The target is an HPt domain-containing protein from unclassified Elusimicrobiota.

Target sequence: MPAYKISIDRDLEDLVPAYLENRRKELPEFFALAGAGNFDQLSKAGHKLAGSGGGYGFDRLSELGRRLEELALAEDRQGLEDCLAALKDYLENLEITYS

Starting nanobody, numbered sequentially along the chain: QVQLQESGGGLVQPGGSLRLSCAASGRTSSYYAMGWFRQAPGKGREFVASIARAEDYTDYTDSVKGRFTISRDNAKNTMYLQMNNLKPEDTATYYCARAKDLAISEDESEYAHWGQGTQVTVSS

Co-folded model of the target and the binder:
């Protein structure tokens, strides 16, 4: 699995670990929602994720959130599985430096 | 300490408009999600709207959709609520709040910092 190298403003050092912990805790629920076909709740989850990552180093999380939202609205089960796998891969393989 | 100060409340006739402002202190406040909640006399505090740092990521309670618009100016650490077509049911104390997280939420428990509130009264 490739490492995703992220450079973050040092002023954000105190909030990034908690932000990431919350995103990792949400993953099992996202997989469960997809498996149950609960597309409405999954679309809302994607919307919240899309708004949370941009502008300070986690633009890929925002991209994945937008993709998750769109795929859930389209009820695209295969797309959702692929997107959630990419989200899991990203969150599990981050390398963060503060500058 | 993060401090939040609401302004812009007042008395307005049904169908009228008001714009609420919330000034936030703290240099990193522009990264956190922010929200508006309201509380009518004798009722619990309810979610109105929330906004992420990315200003086009918003959420609204159903009763205000199409009438209220949340916005923010991250350079000024200020959040706004434009309230149009006001109804008597909108009468409440309006509170601004800063989330514990960067993600938006309708859940009151996800907000750690609160303003003192500003009164909005819609009456003929």
């Amino acid at each position: 699995m490739p490492a995703y190298k992220i450079s973050i403003d040092r002023d954000l050092e105190d909030l990034v670990p908690a932000y990431l912990e919350n995103r990792r805790k949400e993953l099992p629920e996202f997989f469960a929602l997809a498996g149950a076909g609960n597309f409405d709740q999954l679309s809302k989850a994607g919307h919240k994720l899309a708004g949370s990552g941009g502008g300070y180093g986690f633009d890929r999380l925002s991209e994945l959130g937008r993709r998750l939202e769109e795929l859930a609205l389209a009820e695209d089960r295969q797309g959702l599985e692929d997107c959630l796998a990419a989200l899991k891969d990203y969150l599990e393989n981050l390398e963060i430096t503060y500058s | 300490q993060v401090q939040l100060q609401e302004s812009g409340g007042g008395l307005v006739q049904p169908g009228g408009s008001l714009r609420l402002s919330c000034a936030a202190s703290g240099r990193t406040s522009s990264y956190y999600a922010m929200g508006w909640f309201r509380q009518a006399p004798g009722k619990g505090r309810e979610f109105v709207a929330s906004i992420a740092r990315a200003e086009d990521y918003t959420d609204y309670t159903d009763s205000v959709k199409g009438r209220f618009t949340i916005s923010r100016d991250n350079a000024k650490n200020t959040m706004y609520l434009q309230m149009n077509n006001l109804k008597p049911e909108d009468t409440a104390t309006y509170y601004c709040a800063r989330a514990k997280d960067l993600a938006i939420s309708e859940d009151e428990s996800e907000y750690a910092h609160w303003g003192q509130g500003t009164q909005v009264t819609v009456s003929s």

All structures and binding effects here are predictions from modelled interfaces, not measurements.

How would you describe the impact of A54V/Y57R on binding? Strongly negative, as predicted. In CDR2, Tyr57 lies against the target's Ala50, Gly51 and Arg66 and hydrogen-bonds to Arg66, while Ala54 only grazes Gly51. The variant has no reliable pose. Arginine may be repelled by Arg66, though valine could share the blame.

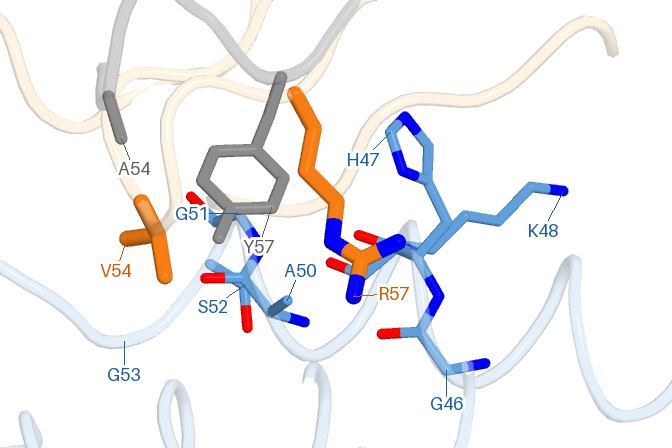
Y57R/A54V overlaid on the parent's pose near target His47, Ala50 and Gly51, with old side chains gray, new ones orange and target residues blue. Here and below, any dashes link polar atoms that lie close in one sampled model; the text goes by what most predictions agree on, which may be fewer bonds.

Say whether A52D/A54S/I104R raises binding. It doesn't; predicted binding falls sharply, with no dependable pose. The binder's Ala52 rests on target Gly51, and CDR3's Ile104 on Lys48. The changes could bury an acid against backbone and put a positive charge beside lysine.

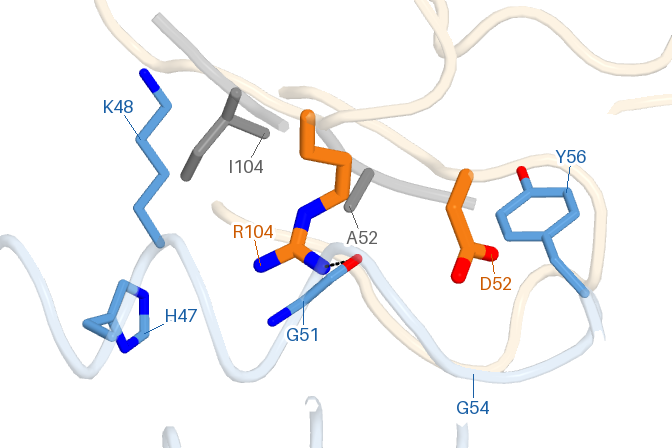
I104R/A52D near target Lys48 and Gly51.

Is Y31W/Y32S/D101I a poorer binder than the parent, the best design so far? Yes, far poorer in the prediction, and its placement is uncertain. In CDR1, Tyr31 covers target Leu12 and Tyr56, and Tyr32 covers Leu15. CDR3's Asp101 hydrogen-bonds to target Asn22 and forms a salt bridge with Arg23, neither of which isoleucine can do.

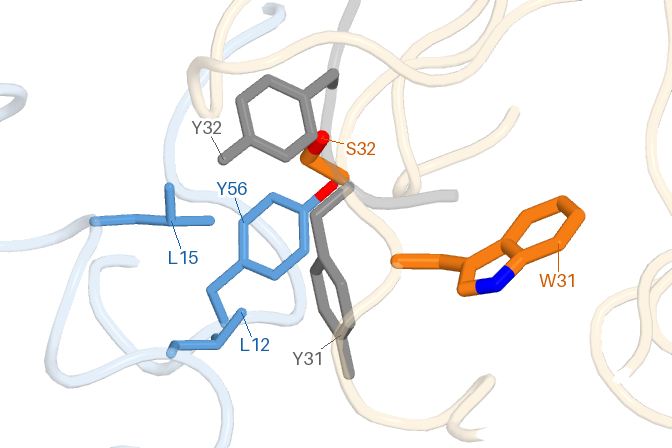
Y31W/Y32S beside target Leu12, Leu15 and Tyr56.

Indicate whether E55G/A112D raises, lowers or preserves binding. It lowers computed binding. Neither position holds steady contact with the target, before or after. Elsewhere, the binder's Ile104 leaves Lys48, while its Tyr31 and Arg53 gain contacts around target Gly55 and Tyr56. The effect may be indirect, through loop shape.

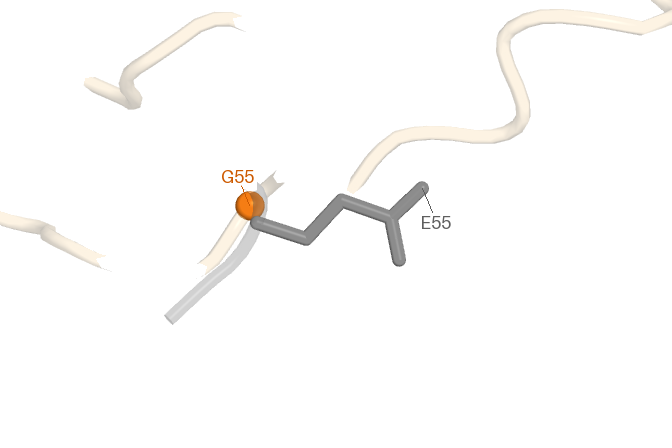
E55G, with the parent overlaid on the new pose and no target residue near enough to draw.

What impact does Y57L/L102V have? A large negative one is predicted, without a trustworthy pose. Leucine at 57 cannot hydrogen-bond to target Arg66, and valine shortens CDR3's Leu102, which nestles against target Leu15, Tyr19 and Tyr56. Their effects cannot be separated.

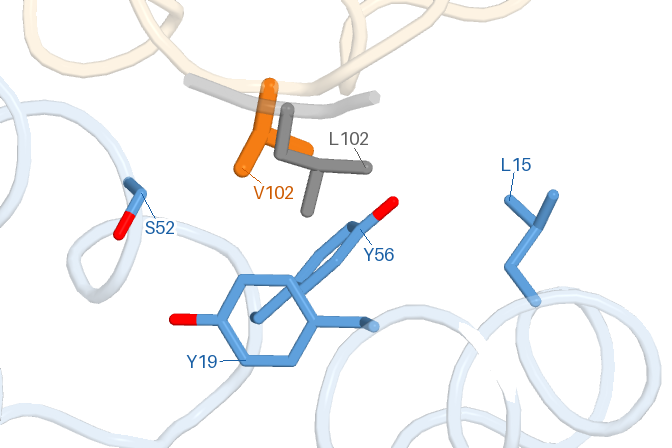
L102V among target Leu15, Tyr19, Ser52 and Tyr56.

Does A52L/A54S raise binding? It doesn't; modelled binding drops. Leu52 reaches target Ser52 as well as Gly51, but Ser54 has no steady contact. The binder's Tyr31 gains a backbone hydrogen bond to Tyr56, while its Thr58 loses one to His47. Extra bulk may shift CDR2 off its seat.

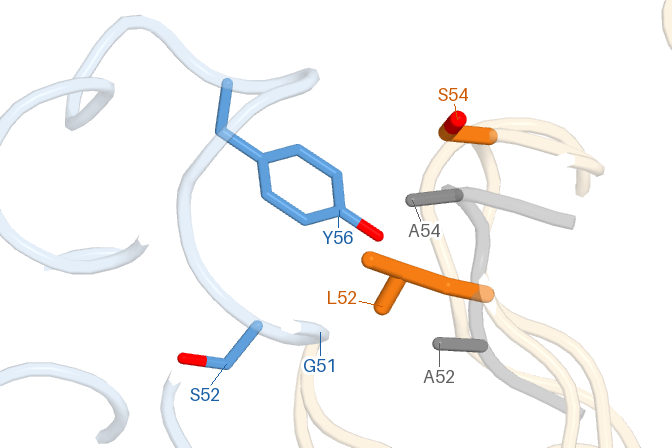
A52L/A54S near target Gly51, Ser52 and Tyr56.

Is A52G/I104T a poorer binder than the parent? Yes, it is predicted to be poorer. Gly52 now only brushes target Gly51, and Thr104 hardly reaches Lys48. Both changes remove nonpolar surface, and new packing of the binder's Arg53 on Tyr56 apparently does not compensate.

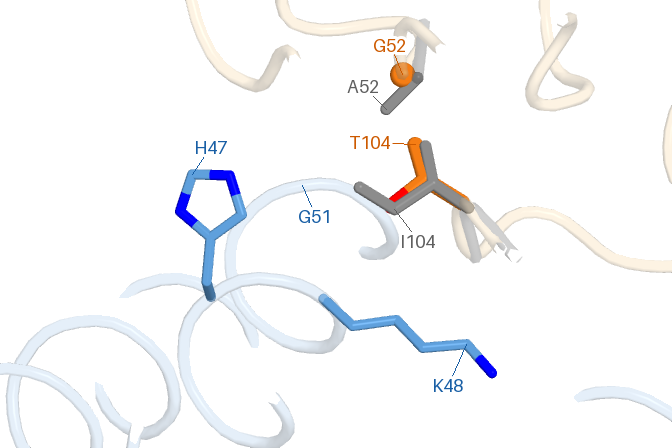
I104T/A52G near target His47, Lys48 and Gly51.

Does Y31L/D101I raise, lower or preserve binding? It greatly lowers predicted binding, and no convincing pose emerges. Leucine replaces the ring lying on target Leu12 and Tyr56. Isoleucine again removes the charge paired with target Arg23, a plausible but unisolated cause.

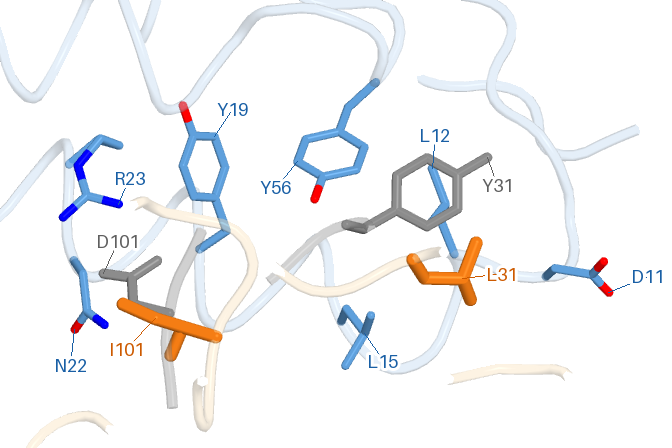
Y31L/D101I with target Leu12, Asn22, Arg23 and Tyr56.

How would you describe the impact of A52D/R53W/A54S? Very negative in the model, with no settled pose. The parent's Ala52 sits on target Gly51, and its Arg53 skims Gly51, Gly54 and Gly55. Such a glycine-rich surface offers little to offset a buried acid, and may not accommodate tryptophan.

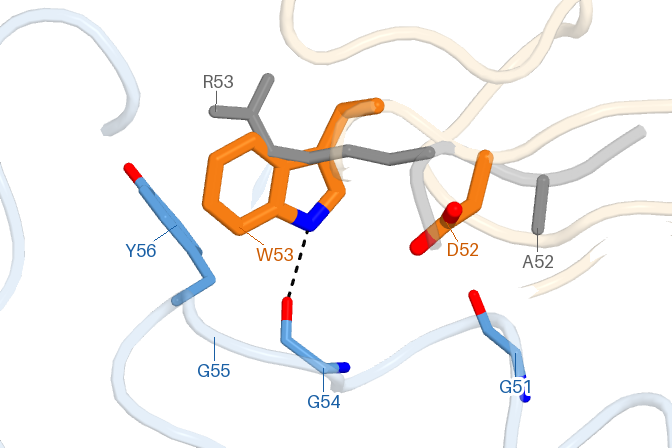
R53W/A52D facing target Gly51, Gly54, Gly55 and Tyr56.

Say whether R27Y/L102A raises binding. It does, by prediction, and the variant becomes the parent. CDR1's position 27 trades a salt bridge with target Asp11 for packing against it. Ala102 gives up target Leu15 and Tyr56, keeps Tyr19 and gains Ser52, while the binder's Asp101 now also rests on Tyr19. A smaller side chain may let CDR3 settle closer, although Tyr27 could contribute too.

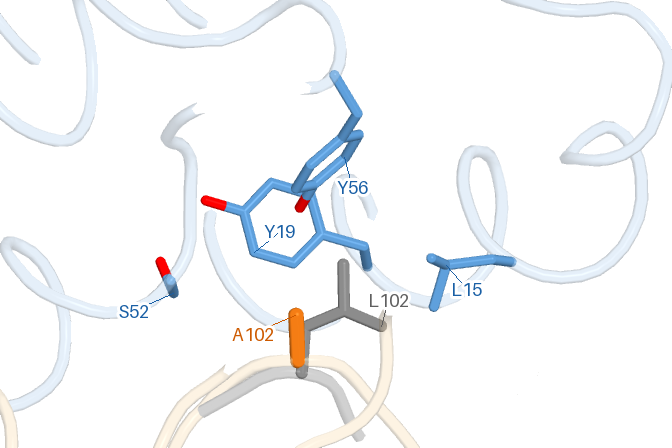
L102A among target Leu15, Tyr19, Ser52 and Tyr56.

Is Y31I/T58H/A102S a poorer binder than this parent? No, it is predicted to be better, and all three changes carry forward. Ser102 stays against target Ser52 and hydrogen-bonds to its backbone, though it leaves Tyr19. Ile31 lies on target Gly55 and Tyr56 instead of Leu12 and Tyr56, and His58 keeps the backbone hydrogen bond to target His47. The binder's Tyr27, Tyr32 and Asp101 lose packing on Asp11, Leu15 and Tyr19, respectively. The serine's new bond may help outweigh these losses.

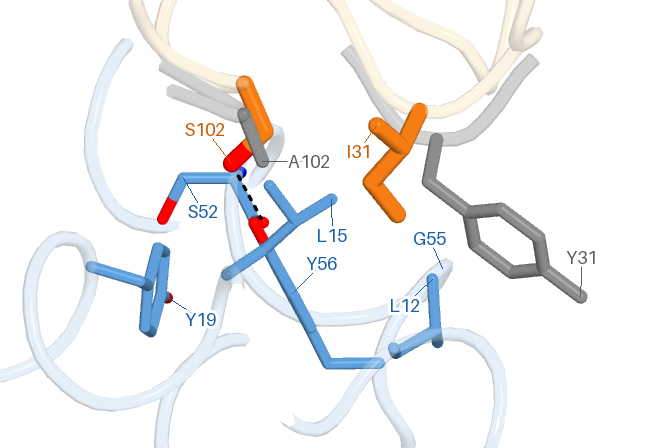
A102S/Y31I near target Tyr19, Ser52, Gly55 and Tyr56.

Indicate whether I31N/Y32W/S102Q raises, lowers or preserves binding. It lowers computed binding steeply, leaving the pose unresolved. Asparagine makes the contact with target Gly55 and Tyr56 polar, and tryptophan enlarges a residue that scarcely meets Leu15. Glutamine may be too long to reproduce serine's bond to target Ser52.

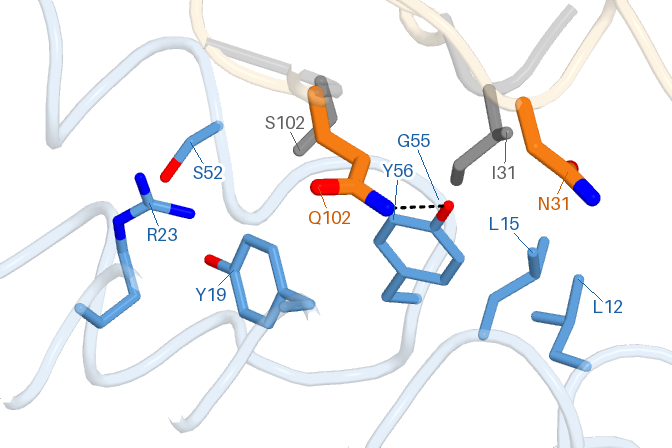
S102Q/I31N near target Ser52, Gly55 and Tyr56.

What is the impact of H58Y/D101Q/A103Q? Strongly negative, according to the prediction. Tyr58 retains the backbone bond to target His47, and Gln103 presses on Lys48 and Ser52, which alanine only grazed. Neutral Gln101, however, loses both the hydrogen bond to target Asn22 and the salt bridge with Arg23. That loss is a likely cause, though crowding at 103 is also possible.

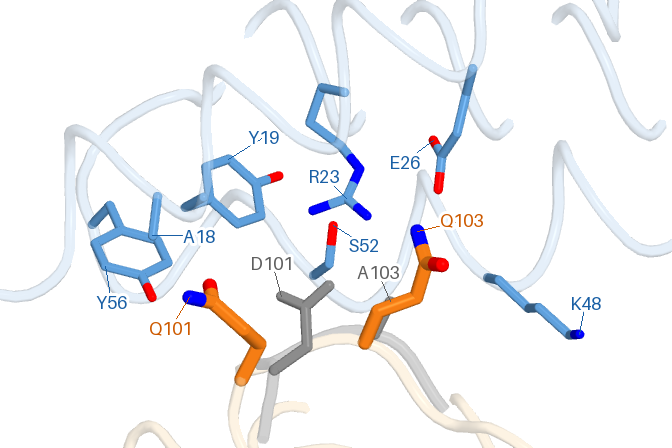
A103Q/D101Q near target Tyr19, Arg23, Lys48 and Ser52.

Does I31Y/S102L/A103L raise binding? It doesn't; predicted binding is much weaker. Tyr31 and Leu102 recover their original packing, at the cost of serine's hydrogen bond. Leu103 reaches target Tyr19, Arg23, Lys48, Leu49 and Ser52, and the binder's Tyr27 and Thr28 gain contact with Asp11 and Leu15. But its Asp101 now lies near target Glu26, a like charge. Repulsion and crowding may outweigh the added packing.

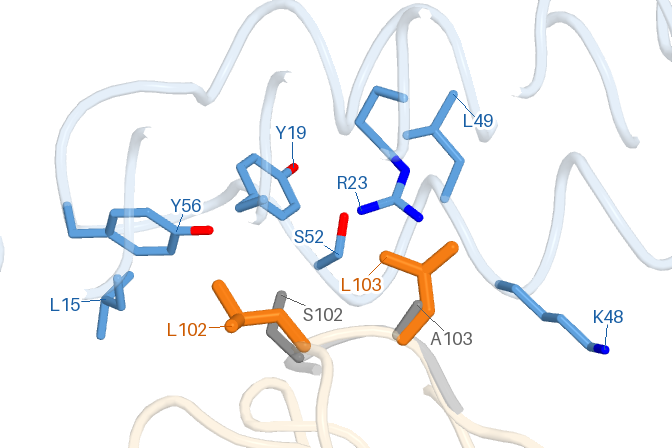
A103L/S102L among target Tyr19, Arg23, Lys48, Leu49 and Ser52.

Is Y57W/D101N a poorer binder than the parent? Yes, far poorer as modelled, with no credible pose. Tryptophan keeps an aromatic ring but lacks the hydroxyl that probably bonds to target Arg66. Asparagine keeps aspartate's shape but cannot form a salt bridge with target Arg23.

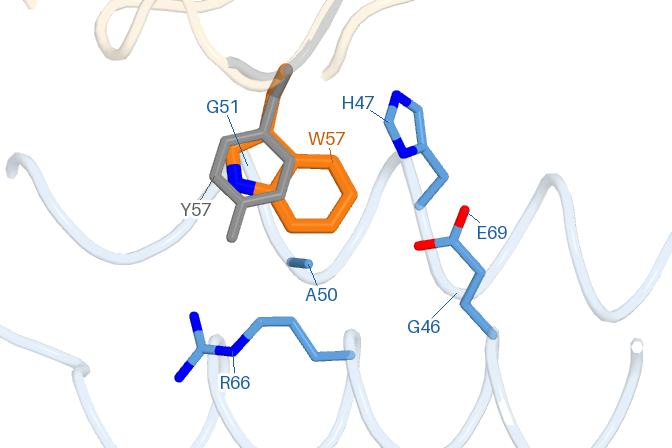
Y57W overlaid on the parent's pose near target Ala50, Gly51 and Arg66.

Does Y57R/D101I/I104L raise, lower or preserve binding? It lowers predicted binding severely, and the pose is undetermined. The changes bring a positive charge toward target Arg66, remove the acid that pairs with Arg23, and reshape the side chain resting on Lys48. Any of these could contribute.

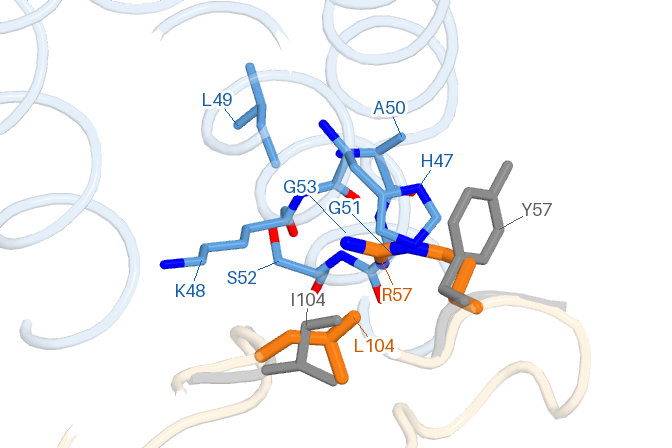
Y57R/I104L overlaid on the parent's pose near target Lys48, Ala50 and Gly51.

The best design overall carries R27Y/Y31I/T58H/L102S. It is predicted to bind far better than the starting nanobody, with a confidently modelled interface.

Final sequence: QVQLQESGGGLVQPGGSLRLSCAASGYTSSIYAMGWFRQAPGKGREFVASIARAEDYHDYTDSVKGRFTISRDNAKNTMYLQMNNLKPEDTATYYCARAKDSAISEDESEYAHWGQGTQVTVSS

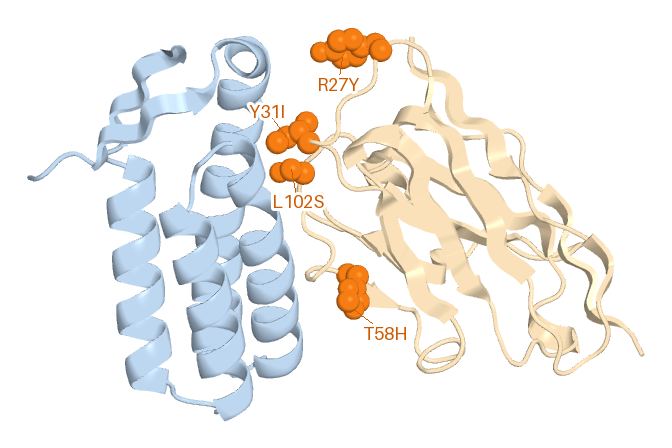
The whole final complex, with the target pale blue, the binder pale orange and side chains that differ from the start as orange spheres.

Against this target, the predictions favor two polar anchors on the binder: Asp101, paired with target Asn22 and Arg23, and Tyr57, lying over Ala50 and Gly51 while bonding to Arg66. Every variant replacing either fares far worse, although no trial makes a change on its own.

Around these anchors, the predictions favor a close fit over bulk. That means alanine at 52 against target Gly51, alanine at 103, and a small residue at 102, with serine able to bond to the backbone of target Ser52. Nonpolar isoleucines suit position 31, over target Gly55 and Tyr56, and position 104, against Lys48. Position 58 bonds to target His47 through backbone, which holds with threonine, histidine or tyrosine.

The same predictions argue against neutralizing Asp101, pushing it toward target Glu26, enlarging 103, or placing an acid at 52 or arginine near target Lys48 or Arg66.